# Tuning a minibinder against an LptA/OstA family protein

The target is an LptA/OstA family protein from Gammaproteobacteria, possibly a single domain of it.

Target sequence: VVLRQGSMQVESDEASLYQAESRAELNGDVRIRDNGALIVGDHADVQLDTGEAKVDNAEYVMHKSRIRGNALYAKRAENAIIRLKDGTYTTCEPNSNAWQLKGSNITLNPATGFGTATNV

Starting 64-residue binder: PRPRFALILRRDATEREQREAAAVFHDVVRDARARGYRTRVKPSYDPDAPDVLRLLLIIDEEAP

This is the structural model for those sequences.
Amino acid sequence: VVLRQGSMQVESDEASLYQAESRAELNGDVRIRDNGALIVGDHADVQLDTGEAKVDNAEYVMHKSRIRGNALYAKRAENAIIRLKDGTYTTCEPNSNAWQLKGSNITLNPATGFGTATNV
Amino acid sequence: PRPRFALILRRDATEREQREAAAVFHDVVRDARARGYRTRVKPSYDPDAPDVLRLLLIIDEEAP
Repeated sequence: VVLRQGSMQVESDEASLYQAESRAELNGDVRIRDNGALIVGDHADVQLDTGEAKVDNAEYVMHKSRIRGNALYAKRAENAIIRLKDGTYTTCEPNSNAWQLKGSNITLNPATGFGTATNV
Repeated sequence: PRPRFALILRRDATEREQREAAAVFHDVVRDARARGYRTRVKPSYDPDAPDVLRLLLIIDEEAP
């Protein structure tokens, strides 16, 4: 199943559409692509009107900045900001594990590649 | 207060990799302080991973 919303492309094995809510629930090999970022997980909930999304058991790559990592879940906001719960962050090459940052809450801006953490 | 971030750096990291890791960690500390949080940085040791250095960033919820 392939869904598009603006510049965002979403793929999964299965999708359930909730038309009254303009929402999709995606299951199995979920992939979300947008603006050089890829988020992969096993389940997602997507707001089709806004492009807001939550991806469970997420792995991510931002190709331009070479940022990659994983998270318990990743949320993509309407303004494309990505928030990671219990996530990791590194710019190492894929075969390198020289360093990583772990954080309970990591905020990524795809335009700048900067991550921040909050505990509020 | 609990740790909110941990930097994990292998002892065999290149100088470039060490600089990248340090820059990211410093940006996180700077951002937390700019938001009004008090921060503490503490080394941590994991006996199951003796080949890594760990720095913990502890963010206090009380703002100055």

The site centers on the target strand running from W99 to G103. The binder's first strand pairs with this stretch through backbone hydrogen bonds, while its first helix lies against the target's Y89, W99, F114 and nearby loops.

All structures and binding outcomes here are computed, with none measured in the lab. Each round makes substitutions in the binder and is compared with the parent, the best design up to that point.

## Round 1: I8L/A21M/V24I

I8L/A21M/V24I is a poorer predicted binder than the starting design. On the strand, L8 keeps its hold on target Q100 and reaches K102, while helix residues M21 and I24 still touch target W99. However, binder L9 and E20 lose W99, and D27 loses target F114. The larger helix side chains may crowd the tryptophan.

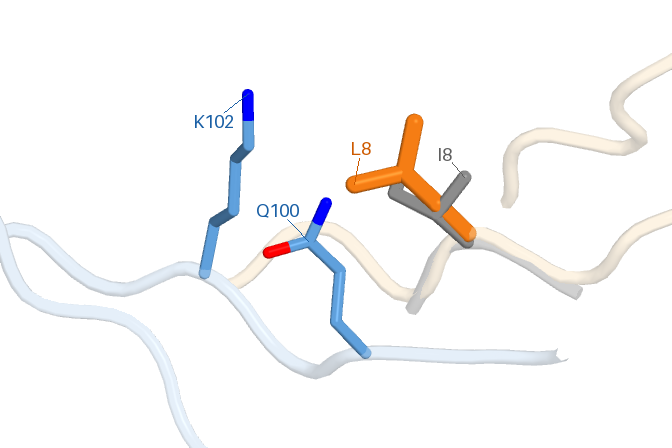
I8L beside target Q100 and K102, with the old side chain gray, the new one orange and target residues blue. These views use one predicted model apiece and draw its polar contacts as dashes; only those that persist from model to model count as bonds in the text.

## Round 2: F25E/Y37D

F25E/Y37D gives a predicted loss. Helix residue F25 only grazes target L101, E25 makes no lasting contact, and loop position 37 has none either way. Binder L7 picks up L101, but I8 stops packing against target Q100 and D27 leaves F114. Swapping two aromatics for acids may unsettle the binder's own packing.

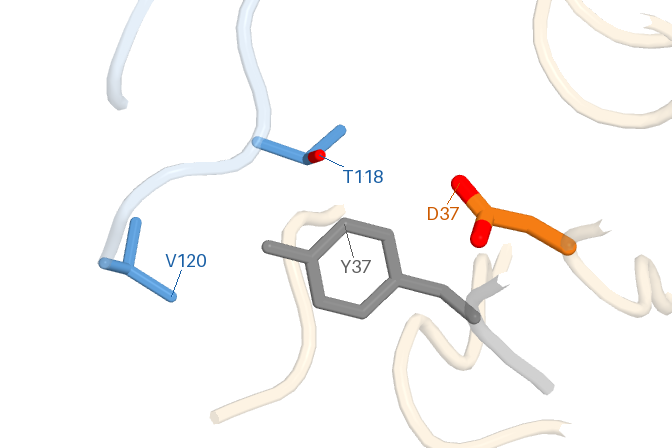
Y37D with target T118 and V120.

## Round 3: R4K/L7R/R10Y

With R4K/L7R/R10Y, the predicted loss is large, and no reliable complex emerges. All three sit on the pairing strand, where R4 and R10 make backbone bonds to target S104 and A98. L7 lies near target W99 and L101, plausibly a bad place for a charge, though any of the substitutions could be responsible.

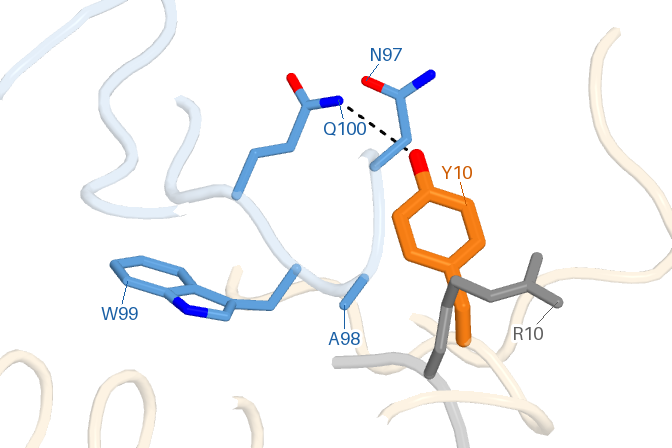
R10Y with target N97, A98, W99 and Q100.

## Round 4: F5Q/E17D

F5Q/E17D makes a poorer predicted binder. On the strand, Q5 finds a hydrogen bond to the backbone of target N105 but gives up the phenyl ring's contact with L101. On the helix, the shorter D17 no longer bonds to target S96. Binder E20 and R35 also lose packing, so the new polar contact apparently cannot cover the cost.

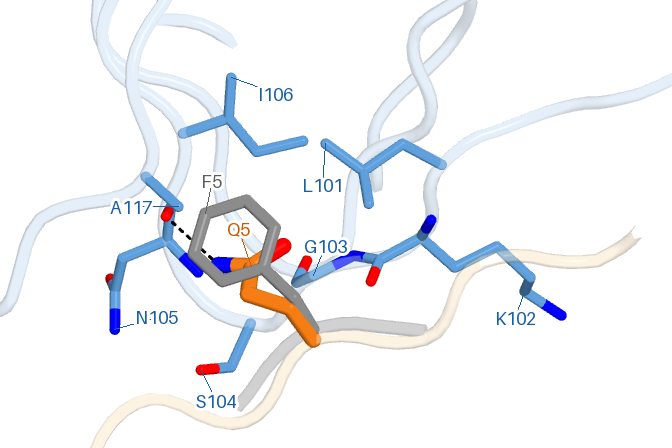
F5Q with target L101 through I106 and A117.

## Round 5: L7F/E20L/Y37Q

L7F/E20L/Y37Q is a much poorer predicted binder, with no dependable binding pose. In the parent, helix residue E20 hydrogen-bonds to target T91 and rests on W99. Leucine cannot make that bond, but the bulkier strand residue at 7 and the loop change at 37 are also suspects.

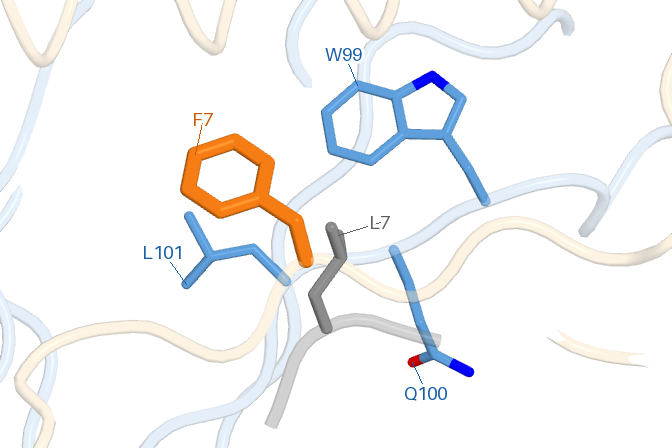
L7F with target W99, Q100 and L101.

## Round 6: R10E/V28I

R10E/V28I brings a predicted loss. E10 keeps the backbone bond and packing with target A98, and helix residue I28 now reaches target L101. Binder R35 leaves target T118, while R16 moves away from the like-charged target R66, which should be harmless. These contacts do not clearly explain the result.

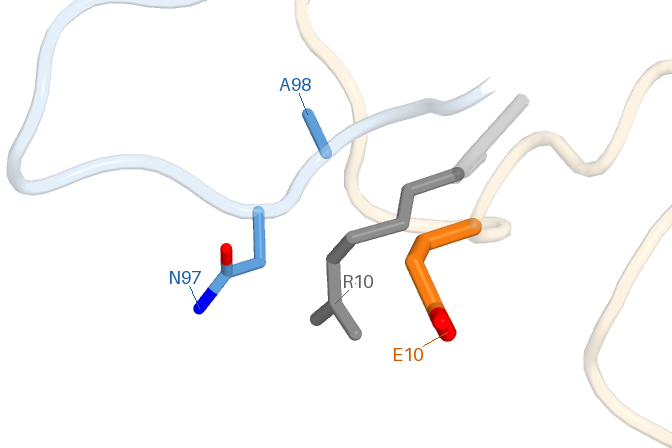
R10E with target N97 and A98.

## Round 7: L7F/D27F

L7F/D27F also comes out as a poorer predicted binder. F7 packs against target L101, which L7 only brushes, and helix residue F27 meets target F114 as the aspartate does. Nothing in the contacts accounts for the loss. Since L7F permits a pose here, it alone seems insufficient to explain round 5.

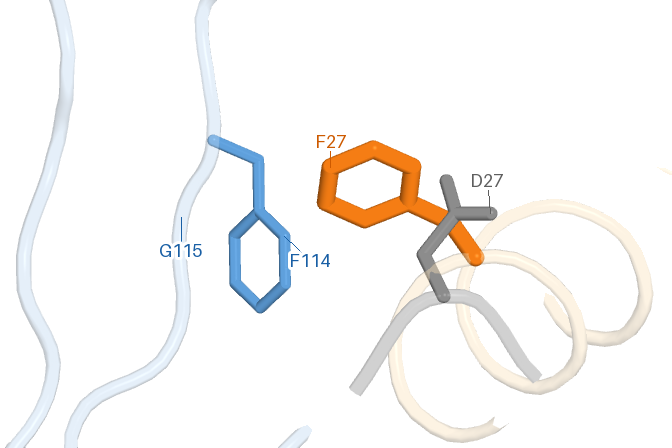
D27F with target F114 and G115.

## Round 8: P3N/V29I

P3N/V29I is a better predicted binder and becomes the parent. P3, at the start of the strand, makes no lasting contact, whereas N3 hydrogen-bonds to target S104 and the backbone of N105. Asparagine's amide can both donate and accept, which suits this polar spot.

Position 29 stays off the target, but helix contacts shift: F25 gains target L101 and V28 gains A117 and T118, while D27, D31 and R35 lose their packing. N3 is the likelier contributor, though it is not tested alone.

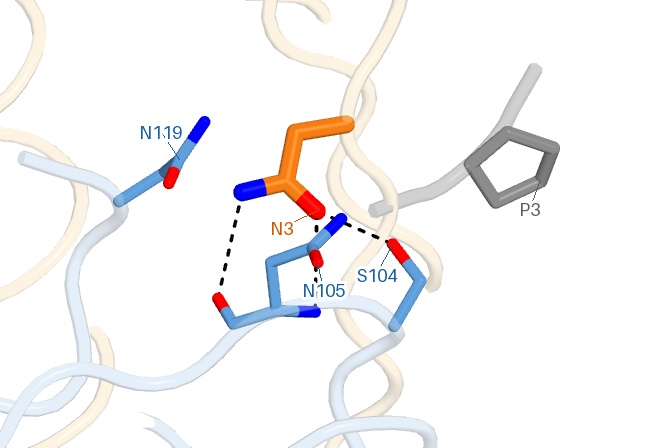
P3N with target S104, N105 and N119, the old binder laid onto the new pose.

## Round 9: A6L/I8E

A6L/I8E delivers a predicted gain, and both substitutions carry forward. These strand positions keep their backbone bonds to target K102 and Q100. L6 adds packing against K102, while E8 adds a side-chain hydrogen bond to Q100 and a salt bridge to K102. The pair seems to suit both parts of the lysine, with leucine along its hydrocarbon stem and glutamate at its charged tip. Binder contacts from V28 to target T118 and E61 to N119 drop out.

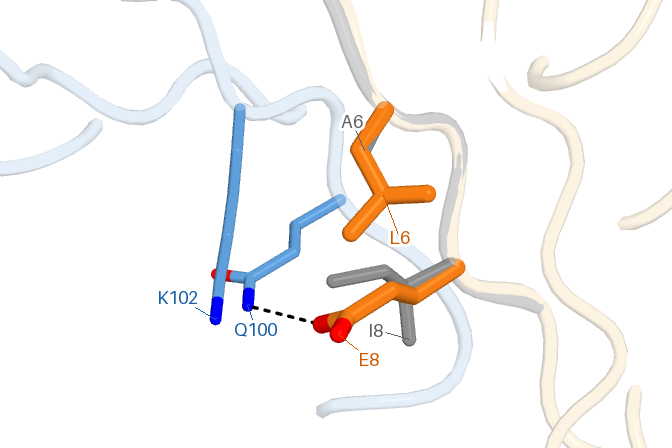
I8E and A6L with target Q100 and K102.

## Round 10: A21G/A32F

For A21G/A32F, the result is a predicted loss. Removing the methyl group at helix position 21 leaves little contact with target W99, and glycine generally weakens helices. Further along, F32 makes new contacts with target T118 and N119, and binder N3 gains a bond to N105, but these apparently do not compensate.

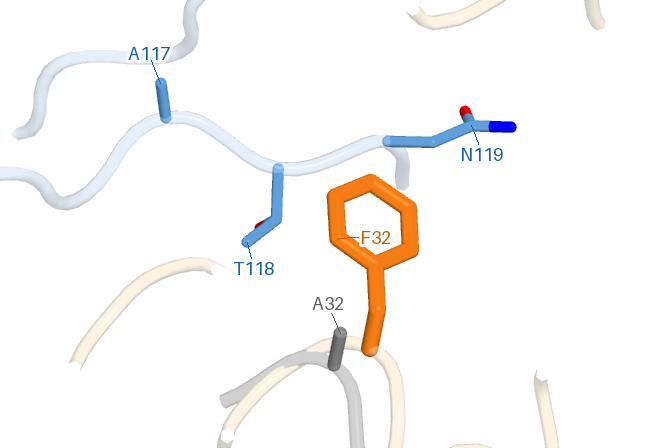
A32F with target A117, T118 and N119.

## Round 11: L7E/A13V

L7E/A13V produces a large predicted loss, and the binder cannot be placed with confidence. Loop residue A13 only skims target A98 in the parent. Both charges tried at position 7 now accompany an uncertain pose, suggesting that the surface by target W99 and L101 prefers a nonpolar partner.

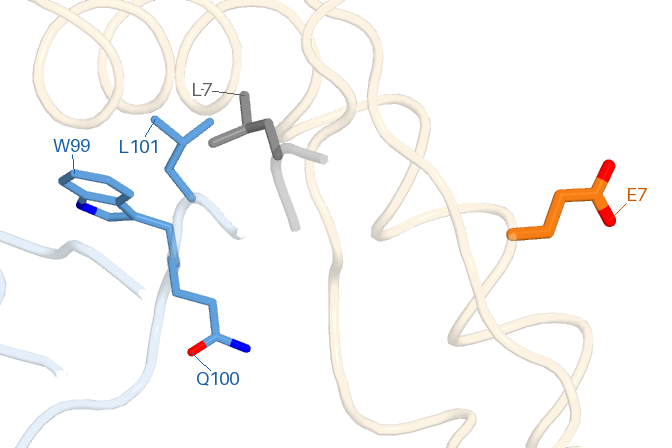
L7E with target W99, Q100 and L101, the variant laid onto the earlier design's pose.

## Round 12: L6I/R10K

L6I/R10K leaves predicted binding essentially unchanged, so the parent stays. I6 retains the backbone bond to target K102 without the side-chain packing. K10 preserves the contacts with target A98 and adds N97, and binder E61 touches target N119. Conservative swaps appear tolerable here, although small effects could be cancelling.

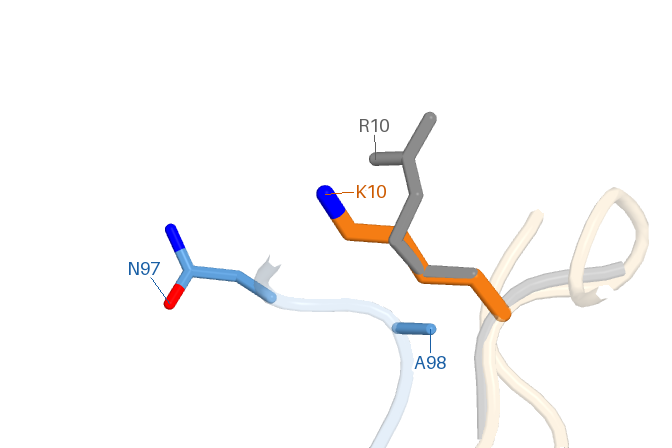
R10K with target N97 and A98.

## Round 13: F5W/E8Q/D31L

F5W/E8Q/D31L is a far poorer predicted binder. W5 still meets target L101 and G103 but trades A117 for I106 and T118, and binder N3 loses its bond to S104. Neutral Q8 keeps the Q100 bonds but loses K102. On the helix, L31 abandons the contact D31 makes with target T116. An oversized ring may disturb the strand's end, but the blame cannot be apportioned.

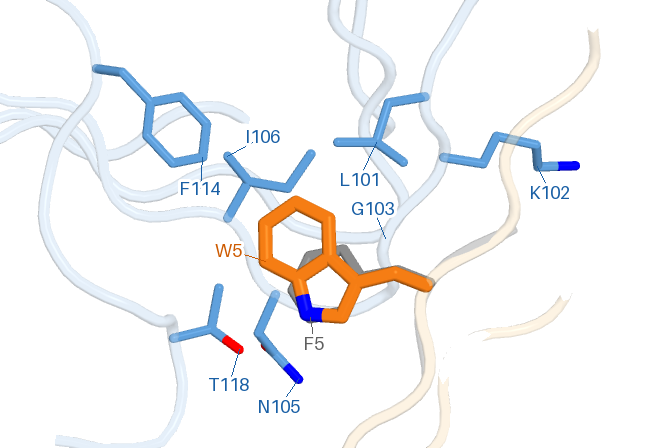
F5W with target L101, K102, G103, N105, I106, F114 and T118.

## Round 14: L6G/F25L

L6G/F25L registers a predicted loss. G6 keeps the backbone bond but has no side chain to lay against target K102, and the smaller L25 falls short of L101. Binder L7 gains packing on target W99 and L101. Because I6 also lacks K102 packing without an overall penalty, glycine's flexibility or the missing F25 ring is the more plausible cause.

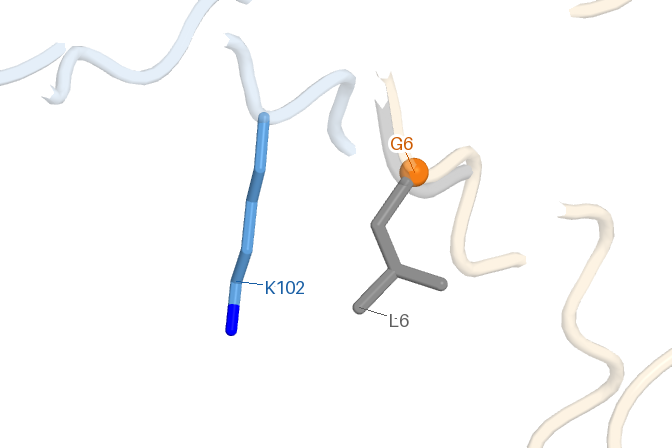
L6G with target K102.

## Round 15: E20L/D31S

E20L/D31S leads to a large predicted loss. Both helix positions loosen: L20 hardly reaches target T91 or W99, and S31 gives up T116 and merely grazes T118. E20L has now appeared in two large losses, as has replacing D31. Both acids look worth keeping, though neither is changed alone.

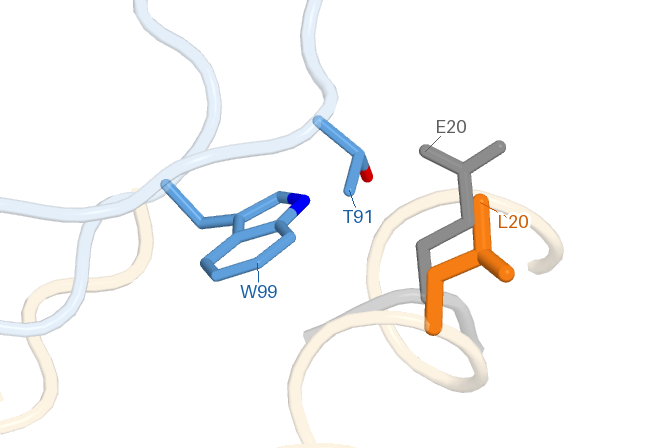
E20L with target T91 and W99.

## Round 16: R4E/D27E

R4E/D27E makes no appreciable difference to predicted binding, and the parent is retained. Position 4 barely engages the target with either charge, and E27 packs against target F114 just as D27 does. Binder E61 gains target T118, while E8 loses its packing and salt bridge with K102, so that bridge may not be essential.

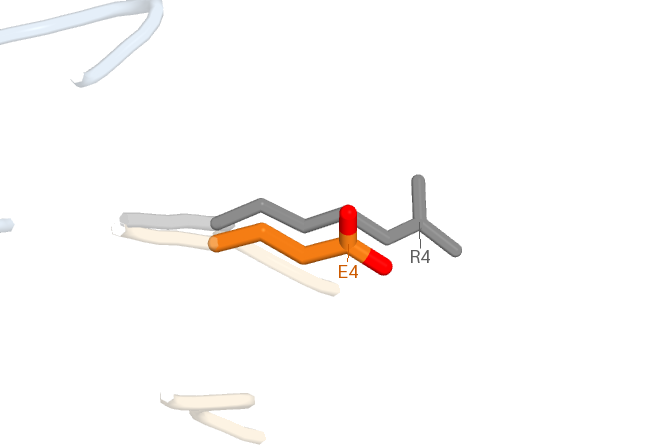
R4E, with no target residue close enough to draw.

## Round 17: F5E/A21L/R35H

F5E/A21L/R35H ends up a much poorer predicted binder, without a trustworthy pose. In the parent, F5 sits against target L101, G103 and A117, A21 against W99, and helix residue R35 against T118. An acid in the first nonpolar patch and extra bulk at the tryptophan are both plausible liabilities.

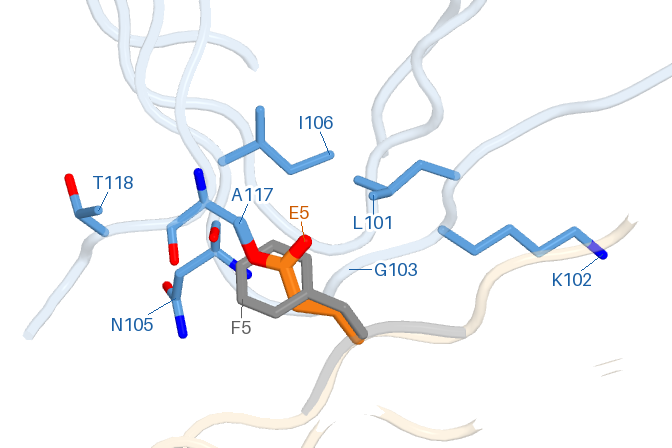
F5E with target L101, K102, G103, N105, I106, A117 and T118.

## Round 18: A49E/L57I/E62P

A49E/L57I/E62P yields a predicted gain and becomes the new parent. Loop positions 49 and 62 make no lasting target contact, and I57, on the third strand, only brushes target L101. Yet binder F5 gains packing on target I106, and L7 on W99 and L101. The benefit may be indirect, with the binder's fold seating its first strand more snugly.

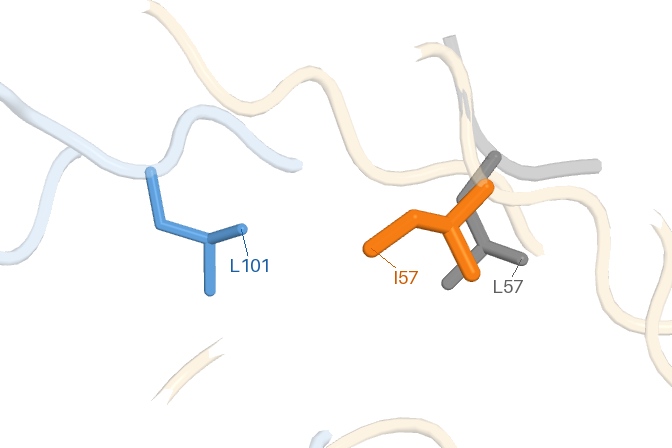
L57I with target L101.

## Round 19: D27F/I59S

D27F/I59S is a poorer predicted binder. F27 shifts from target F114 to T116, and the small, polar S59 loses the third strand's contact with T118. Binder V28 gains target L101, but N3 loses its bonds to S104 and N105, and F5 leaves I106. I59 may help support that end of the interface.

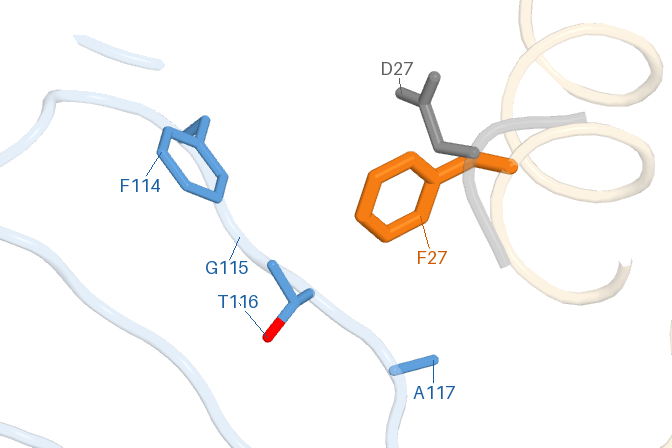
D27F with target F114, G115, T116 and A117.

## The resulting design

The best design comes from round 18 and carries P3N/A6L/I8E/V29I/A49E/L57I/E62P. It is a far better predicted binder than the start, with a confidently modelled interface.

Final sequence: PRNRFLLELRRDATEREQREAAAVFHDVIRDARARGYRTRVKPSYDPDEPDVLRLLIIIDEPAP

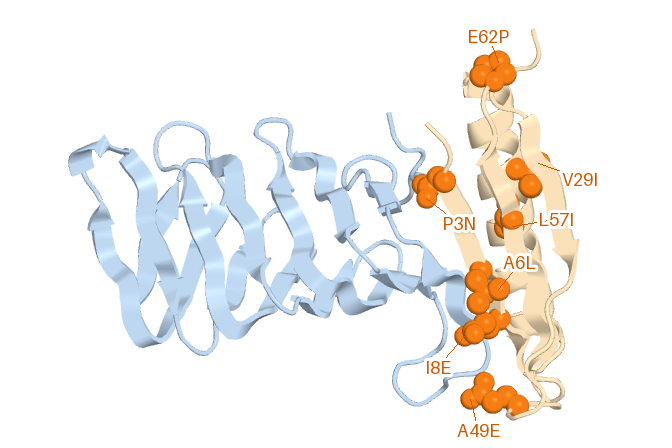
The whole final complex, with the target pale blue, the binder pale orange and side chains that differ from the start as orange spheres.

## What this target wants

The predictions favor a binder strand whose backbone pairs with target A98, Q100 and K102. On one face, they favor nonpolar F5, L7 and L9 against target W99, L101 and I106. On the other, they favor leucine or isoleucine at 6 and glutamate at 8, near target Q100 and K102. N3 supplies hydrogen bonds to target S104 and N105.

On the helix, the preferred arrangement has small A21 and V24 against target W99, E17 and E20 bonding to target S96 and T91, and an acid at 27 beside F114. F25, D31 and the third strand's I59 also seem worth preserving.

The predictions argue against charge at 5 or 7, tryptophan or glutamine at 5, glycine at 6 or 21, extra bulk at 21, leucine at 20 and phenylalanine at 27. Every round combines substitutions, so these single-position preferences remain inferences.